# Nanobody designs against a Lactobacillus bacteriocin immunity protein

Target sequence: METSSSEKLRQDIFNYLLRNENRDFEKDYQAIINTILIAVNAEDLYSMTNREVHYARLVFNKIMETRALVDGGKDE

Starting nanobody, numbered sequentially along the chain: QVQLQESGGGLVQAGGSLRLSCAASGSISSFNNVGWYRQAPGKLRELVAAILSPDYPLYADSVKGRFTISRDNAKNTVYLQMNSLKAEDTAVYYCNAAKERGRIFLYYWGQGTQVTVSS

Backbone model:
């Protein structure tokens, strides 16, 4: 069964947050999704075109990279 | 509005098993995810397992290989099979269902069921 590109992105965001043991999973997930949706000007993850998913993934990658830089500068 | 009610918690010896159930008062197939969280005293509530729509299960690393989430859409019930239980699994377990409406997220929670794992 093929997983759509938008489904795969959602799965990757969930798995990322699970591995990083966030303070408030629900709020962090919601914040990341809304940041992505604003950045690509989309209504929701489920109706994005493949082009929109491509740009959404770039935004998500940058969020992950930036959090890694911030966390790497702190002893957590 | 959907109401969630957990059951199946209790006291169990380390290495034992429990199966948690979460009965919903309405359809769970329309939710973007359903899952289980847990909270031990003095700790934050943490996600344990979830099923992302349409049918993608995922697990926290601390329970992977020991816990299995499943659901029965016809019965509007979500399950958590908990095997090889450890003392650190002691917590109140909460059923959760989430609906995404554009940029707005609606979360529904049960009242919780206590799981206590003794040595």
């Amino acid at each position: 069964m093929e997983t759509s590109s938008s489904e795969k992105l959602r799965q990757d965001i969930f798995n990322y947050l699970l591995r990083n043991e966030n303070r408030d999973f629900e709020k962090d997930y919601q914040a990341i999704i809304n940041t992505i949706l604003i950045a690509v000007n989309a209504e929701d993850l489920y109706s994005m075109t493949n082009r929109e998913v491509h740009y959404a993934r770039l935004v998500f990658n940058k969020i992950m990279e930036t959090r890694a830089l911030v966390d790497g500068g702190k002893d957590e | 509005q959907v109401q969630l009610q957990e059951s199946g918690g209790g006291l169990v010896q380390a290495g034992g098993s429990l199966r948690l159930s979460c009965a919903a008062s309405g359809s769970i197939s329309s939710f973007n995810n359903v899952g289980w969280y847990r909270q031990a005293p003095g700790k934050l509530r943490e996600l344990v397992a979830a099923i992302l729509s349409p049918d993608y299960p995922l697990y926290a690393d601390s329970v992977k290989g020991r816990f299995t989430i499943s659901r029965d859409n016809a019965k509007n019930t979500v399950y958590l099979q908990m095997n090889s239980l450890k003392a650190e699994d002691t917590a109140v377990y909460y059923c959760n269902a989430a609906k995404e409406r554009g940029r707005i997220f609606l979360y529904y929670w049960g009242q919780g069921t206590q799981v206590t794992v003794s040595s």

All structures and outcomes here were computed, and none was confirmed by experiment.

## N32F

The binder's Asn32, in CDR1, hydrogen-bonded to target Arg10 through its backbone, and both touched and hydrogen-bonded to target Tyr46. With phenylalanine there, the modelled interface deteriorated sharply, and the starting design remained the baseline. The nanobody could no longer be placed reliably, perhaps because the ring was too bulky for this site.

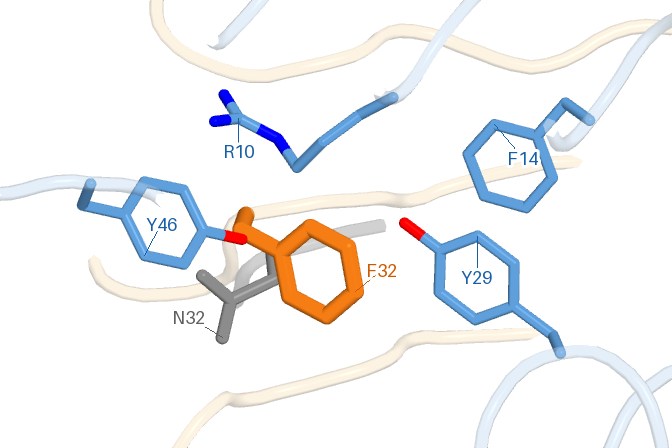
N32F beside target Arg10, Phe14, Tyr29 and Tyr46, with the old side chain gray, the new one orange and target residues blue. Dashes in these pictures mark polar contacts in a single prediction; the description keeps to bonds found in a majority of the models.

## N32A and L58A

Alanine replaced both Asn32 and CDR2's Leu58, which lay against target Phe14 and Leu18. Computed binding went up, and this design became the baseline. Ala32 kept the backbone bond to target Arg10 but left Tyr46. Ala58 still touched target Phe14, as binder Ala50 now did too. Smaller side chains may have let the nanobody settle better, though neither replacement was tested alone.

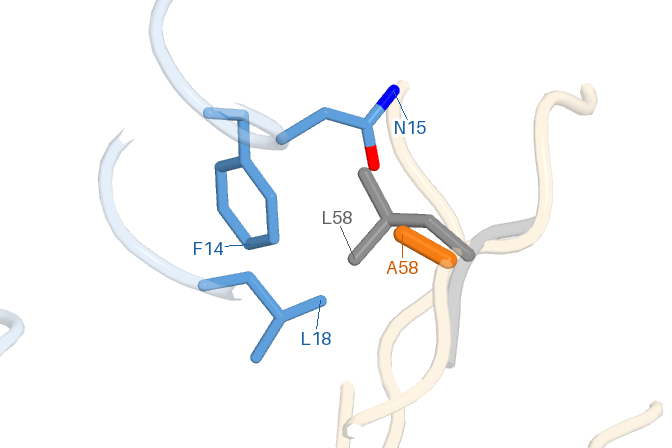
L58A with target Phe14, Asn15 and Leu18.

## L52Q and Y107E

Leu52 in CDR2 rested on target Gln11 and Phe14, while Tyr107 in CDR3 lay against target Glu26 and hydrogen-bonded to its backbone. The calculation strongly disfavored the pair, which was dropped. Gln52 added a hydrogen bond to target Asn15, and Glu107 one to target Gln30. These may have been outweighed by a negative charge beside target Glu26, a polar group against Phe14, or both.

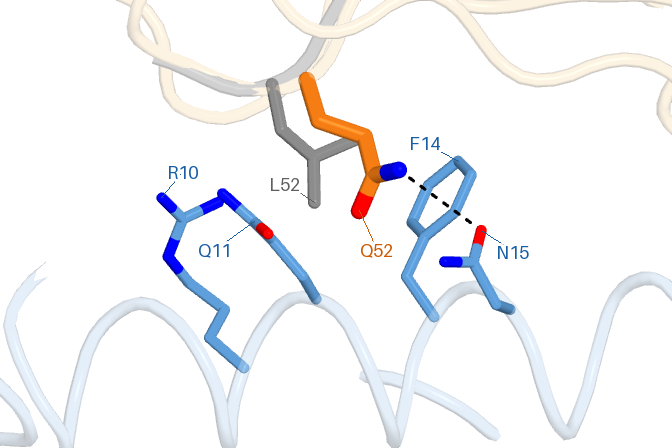
L52Q with target Arg10, Gln11, Phe14 and Asn15.

## A50M and G102D

Ala50 in CDR2 touched target Phe14, and Gly102 in CDR3 only grazed target Glu43 and Asp44. Computed binding fell steeply, so the baseline stood. No dependable arrangement of the complex emerged. Methionine could have crowded the target's Phe14, and aspartate could have been repelled by the acidic loop.

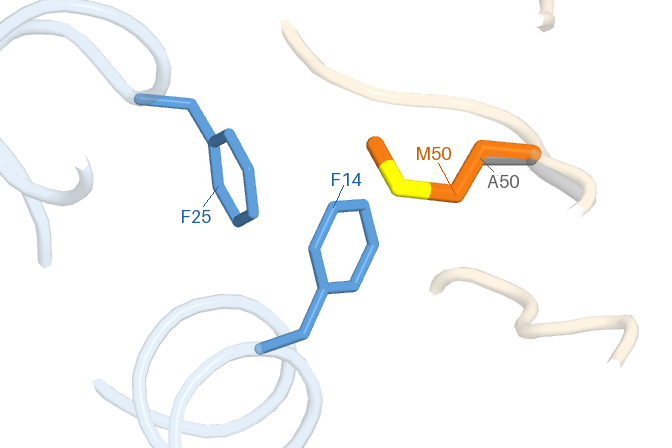
A50M laid onto the earlier design's pose, with target Phe14 and Phe25.

## E100M

Glu100 in CDR3 touched target Tyr46 and hydrogen-bonded to it. Methionine left computed binding essentially unchanged and was not kept. Met100 still lay against that tyrosine, and binder Asp61 gained a salt bridge with target Arg19. The lost hydrogen bond was apparently either dispensable or compensated for.

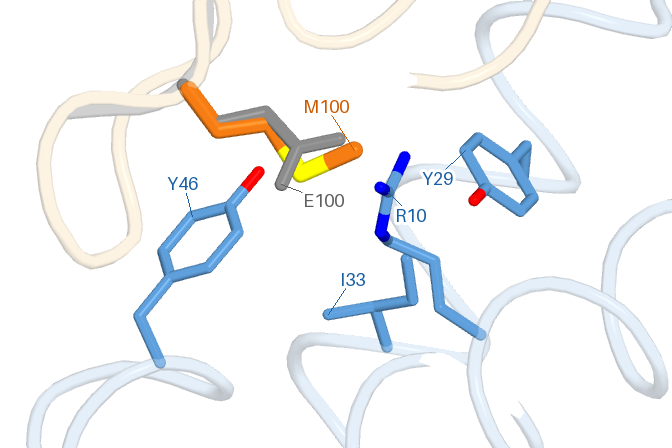
E100M with target Arg10, Tyr29, Ile33 and Tyr46.

## S53R and A98L

Ser53 in CDR2 made a backbone hydrogen bond to target Arg10, whereas Ala98 in CDR3 had no consistent partner. The modelled interface improved, and both replacements entered the baseline. Arg53 kept the bond and reached target Tyr46, Leu98 met target Tyr29, and binder Asn33 gained a hydrogen bond to Arg10. The longer side chains probably helped by covering aromatic surface, though their separate shares were unknown.

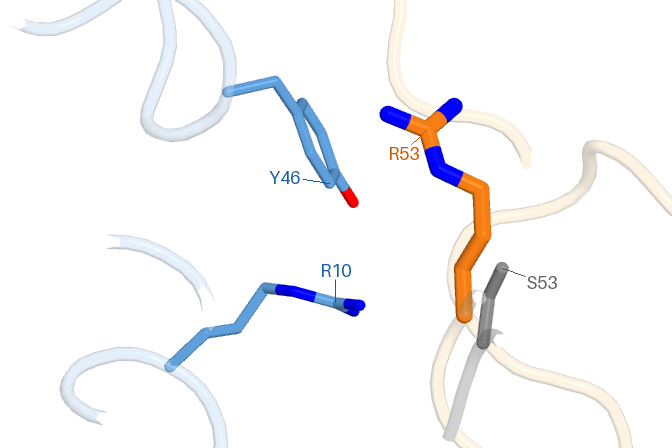
S53R with target Arg10 and Tyr46.

## N33P and R53M

Asn33 in CDR1 hydrogen-bonded to target Arg10 and touched Phe14. Arg53 also bonded to that arginine and lay against target Tyr46. This design was heavily disfavored and was set aside. Pro33 retained only the Phe14 contact, and the backbone bond of Met53 moved to target Gln11. Binder Ala32 and Glu100 also lost their hold on target Arg10 and Tyr46, respectively, suggesting that the loops had shifted.

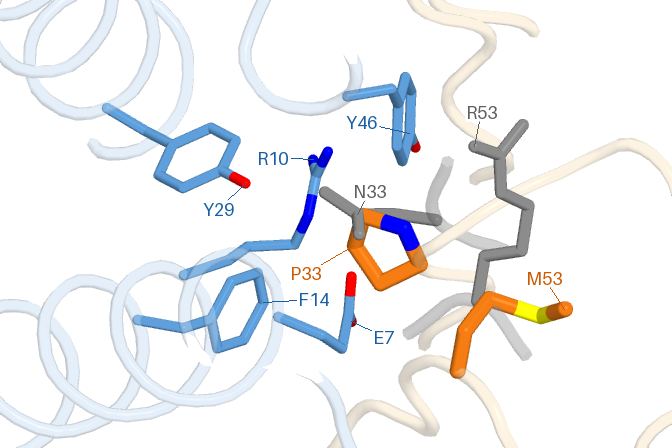
N33P and R53M with target Glu7, Arg10, Phe14, Tyr29 and Tyr46.

## Y107S

Serine replaced the binder's Tyr107, which covered target Glu26 and bonded to its backbone. The calculation showed no clear preference, and tyrosine stayed. Ser107 hydrogen-bonded to the same glutamate, and binder Leu98 reached target Gln30, although binder Arg45 lost its salt bridge to Glu26. A small, neutral hydrogen-bond donor seemed able to stand in for the ring.

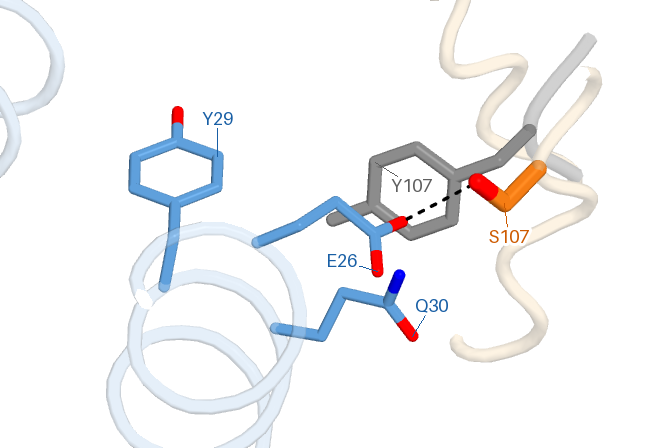
Y107S with target Glu26, Tyr29 and Gln30.

## P54L

Pro54 in CDR2 sat against target Glu7. With leucine, computed binding went down, and proline was retained. Leu54 hardly reached the glutamate, and binder Asn33 and Leu52 lost contacts with target Arg10. Proline's rigid ring may have held the loop in a suitable shape.

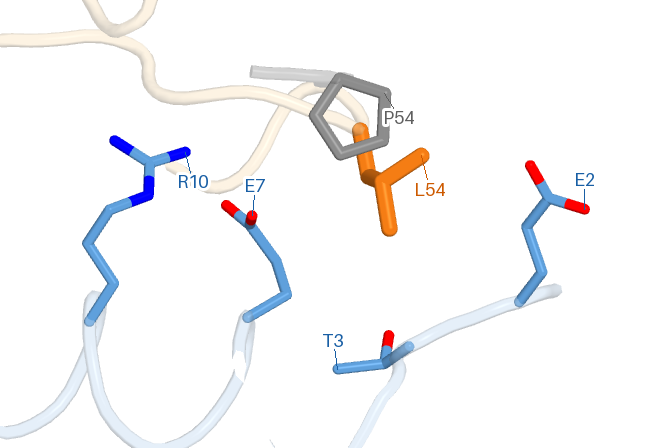
P54L with target Glu2, Thr3, Glu7 and Arg10.

## E100M alongside Arg53 and Leu98

Glu100 still touched and hydrogen-bonded to target Tyr46 in a baseline that now contained Arg53 and Leu98. This time the calculation favored methionine, which was carried forward. Met100 lay against target Leu45 and binder Ala32 met Tyr46, while several contacts with target Arg10 disappeared. A flexible, nonpolar side chain plausibly suited this hydrophobic patch, but its earlier neutral result suggested that the benefit depended on the surrounding binder residues.

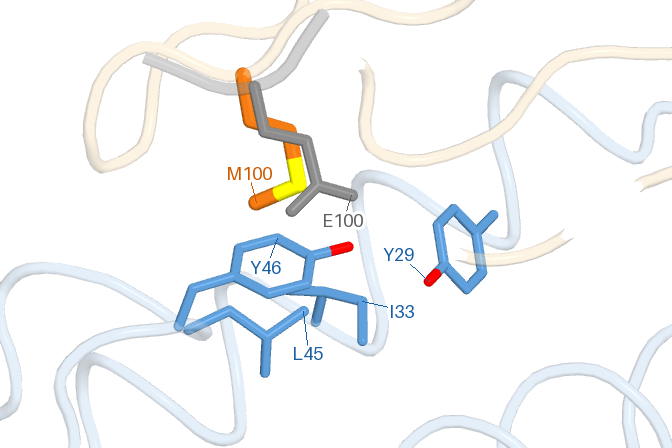
E100M with target Tyr29, Ile33, Leu45 and Tyr46.

## Y56V and F105Q

Tyr56 in CDR2 touched target Gln11 and hydrogen-bonded to Asn15. Phe105 in CDR3 spanned target Tyr29, Gln30 and Ile33. Replacing both made the modelled interface deteriorate greatly, and neither change was adopted. Val56 kept only the Gln11 contact, and Gln105 only touched Gln30 and bonded to its backbone. The lost aromatic coverage was a likely cause, though it could not be pinned on either ring.

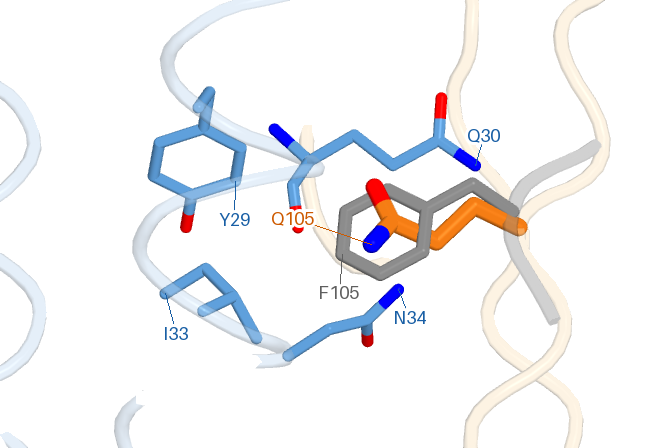
F105Q with target Tyr29, Gln30, Ile33 and Asn34.

## M100F and Y107N

The binder's Met100 touched target Leu45, and its Tyr107 lay on and bonded to target Glu26. Computed binding declined with this pair, leaving the baseline in place. Phe100 reached target Tyr29, Leu45 and Tyr46, and Asn107 hydrogen-bonded to Glu26, while binder Arg103 traded packing against target Asn34 for Leu37. Since serine had been tolerated at 107, the rigid ring at 100 was a plausible culprit, but the contacts did not settle it.

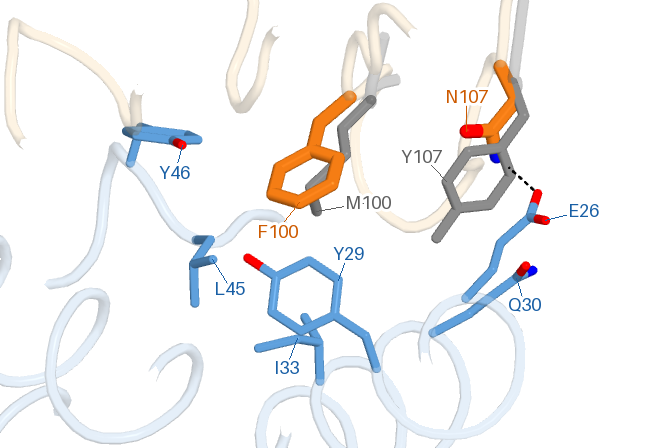
M100F and Y107N with target Glu26, Tyr29, Gln30, Ile33, Leu45 and Tyr46.

## V34T and M100E

Val34 in CDR1 had no lasting target contact, and Met100 lay against target Leu45. The calculation disfavored this design, so it was discarded. Thr34 also found no partner, and Glu100 returned to target Tyr46, while binder Ala32 and Asn33 lost their contacts with Tyr46 and Phe14, respectively. The result fitted the earlier preference for methionine, although threonine may have contributed indirectly.

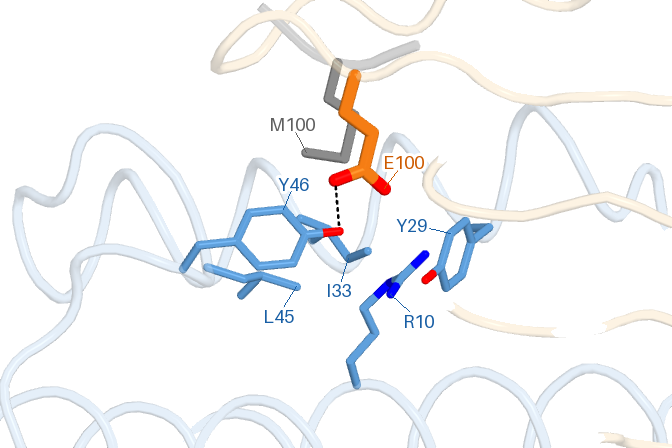
M100E with target Arg10, Tyr29, Ile33, Leu45 and Tyr46.

## S30K and R53S

Ser30 in CDR1 made no regular contact with the target, while Arg53 rested on target Tyr46. The modelled interface deteriorated, and the baseline was kept. Lys30 stayed unengaged and Ser53 merely brushed target Arg10, though binder Met100 gained contact with Tyr29 and Tyr46. This suggested that arginine's reach was useful, with the caveat that lysine was added at the same time.

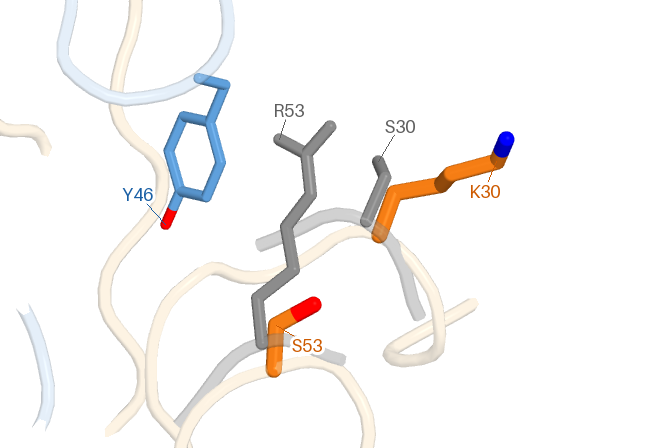
R53S and S30K with target Tyr46.

## Y59I

Tyr59 in CDR2 made only glancing contact with target Leu18. Computed binding held about level with isoleucine, which was not adopted. Ile59 was equally peripheral, probably explaining the indifference. Elsewhere, binder Arg53 gained a salt bridge with target Glu2, and binder Tyr37 left target Glu26.

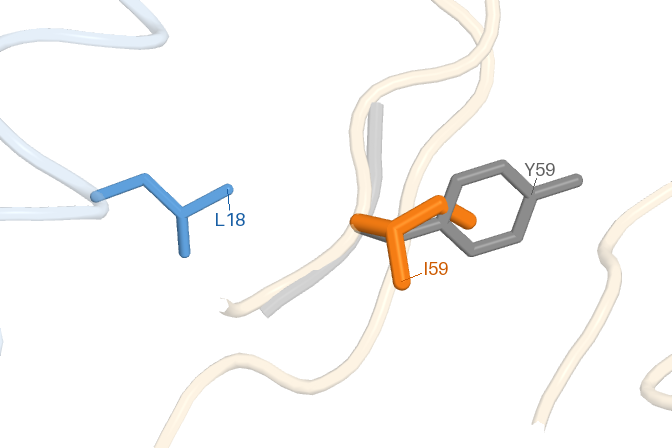
Y59I with target Leu18.

## P54A

Alanine replaced the binder's Pro54, which lay against target Glu7. Down went computed binding, and proline stayed. Ala54 only skimmed target Thr3, and binder Arg45 lost its salt bridge with target Glu26, although contacts with Arg10 returned. With both a larger and a smaller residue disfavored, proline's shape or backbone constraint probably mattered more than size.

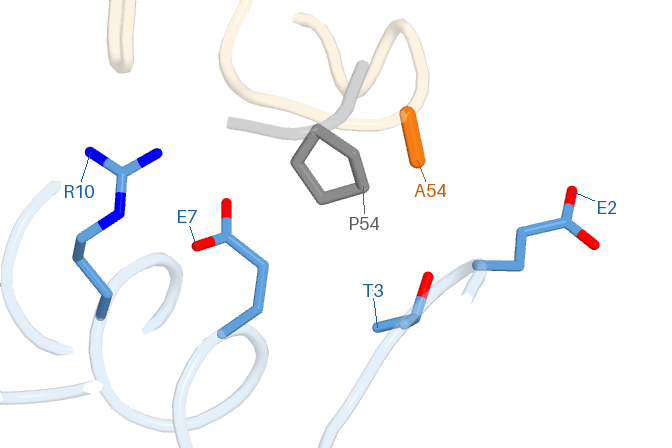
P54A with target Glu2, Thr3, Glu7 and Arg10.

## Final design and target preferences

The best design carried N32A, S53R, L58A, A98L and E100M. Its interface was confidently modelled, and its computed binding was far above that of the starting nanobody.

Final sequence: QVQLQESGGGLVQAGGSLRLSCAASGSISSFANVGWYRQAPGKLRELVAAILRPDYPAYADSVKGRFTISRDNAKNTVYLQMNSLKAEDTAVYYCNALKMRGRIFLYYWGQGTQVTVSS

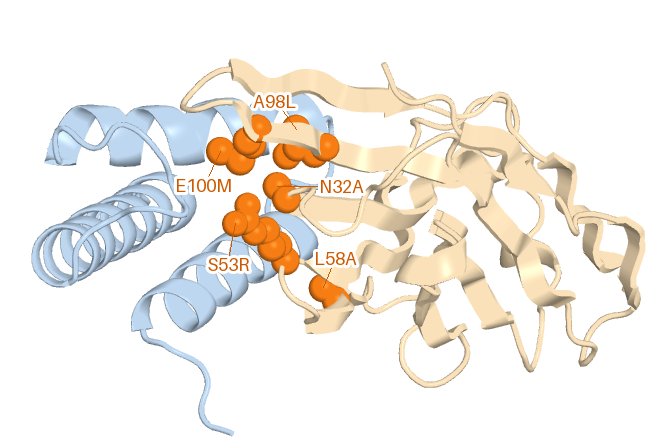
The final complex, with the target pale blue, the binder pale orange and side chains that differ from the start as orange spheres.

The predictions favored nonpolar coverage of two target regions. Phe14 and its neighbors were met by binder Leu47 and Leu52, with small alanines at 50 and 58, while binder Tyr56 bonded to target Asn15. Target Tyr29, Ile33, Leu45 and Tyr46 were covered by the binder's aromatic Phe105, aliphatic Leu98, flexible Met100, long Arg53 and small Ala32. Many of these preferences were inferred from paired replacements, whereas the preference for proline at 54 was tested directly.

Around these regions, binder Arg45 and Asp61 formed salt bridges with target Glu26 and Arg19, and binder Arg103 hydrogen-bonded to target Asn34 and Ala42, though none of the three was varied. Binder position 107 accepted tyrosine or serine, and position 59 tyrosine or isoleucine.

The calculation disfavored a bulky ring at binder position 32 and both replacements of Pro54. Less certainly, it argued against extra bulk at 50, proline at 33, removing the rings at 56 and 105, and placing acidic side chains near target Glu26, Glu43 or Asp44.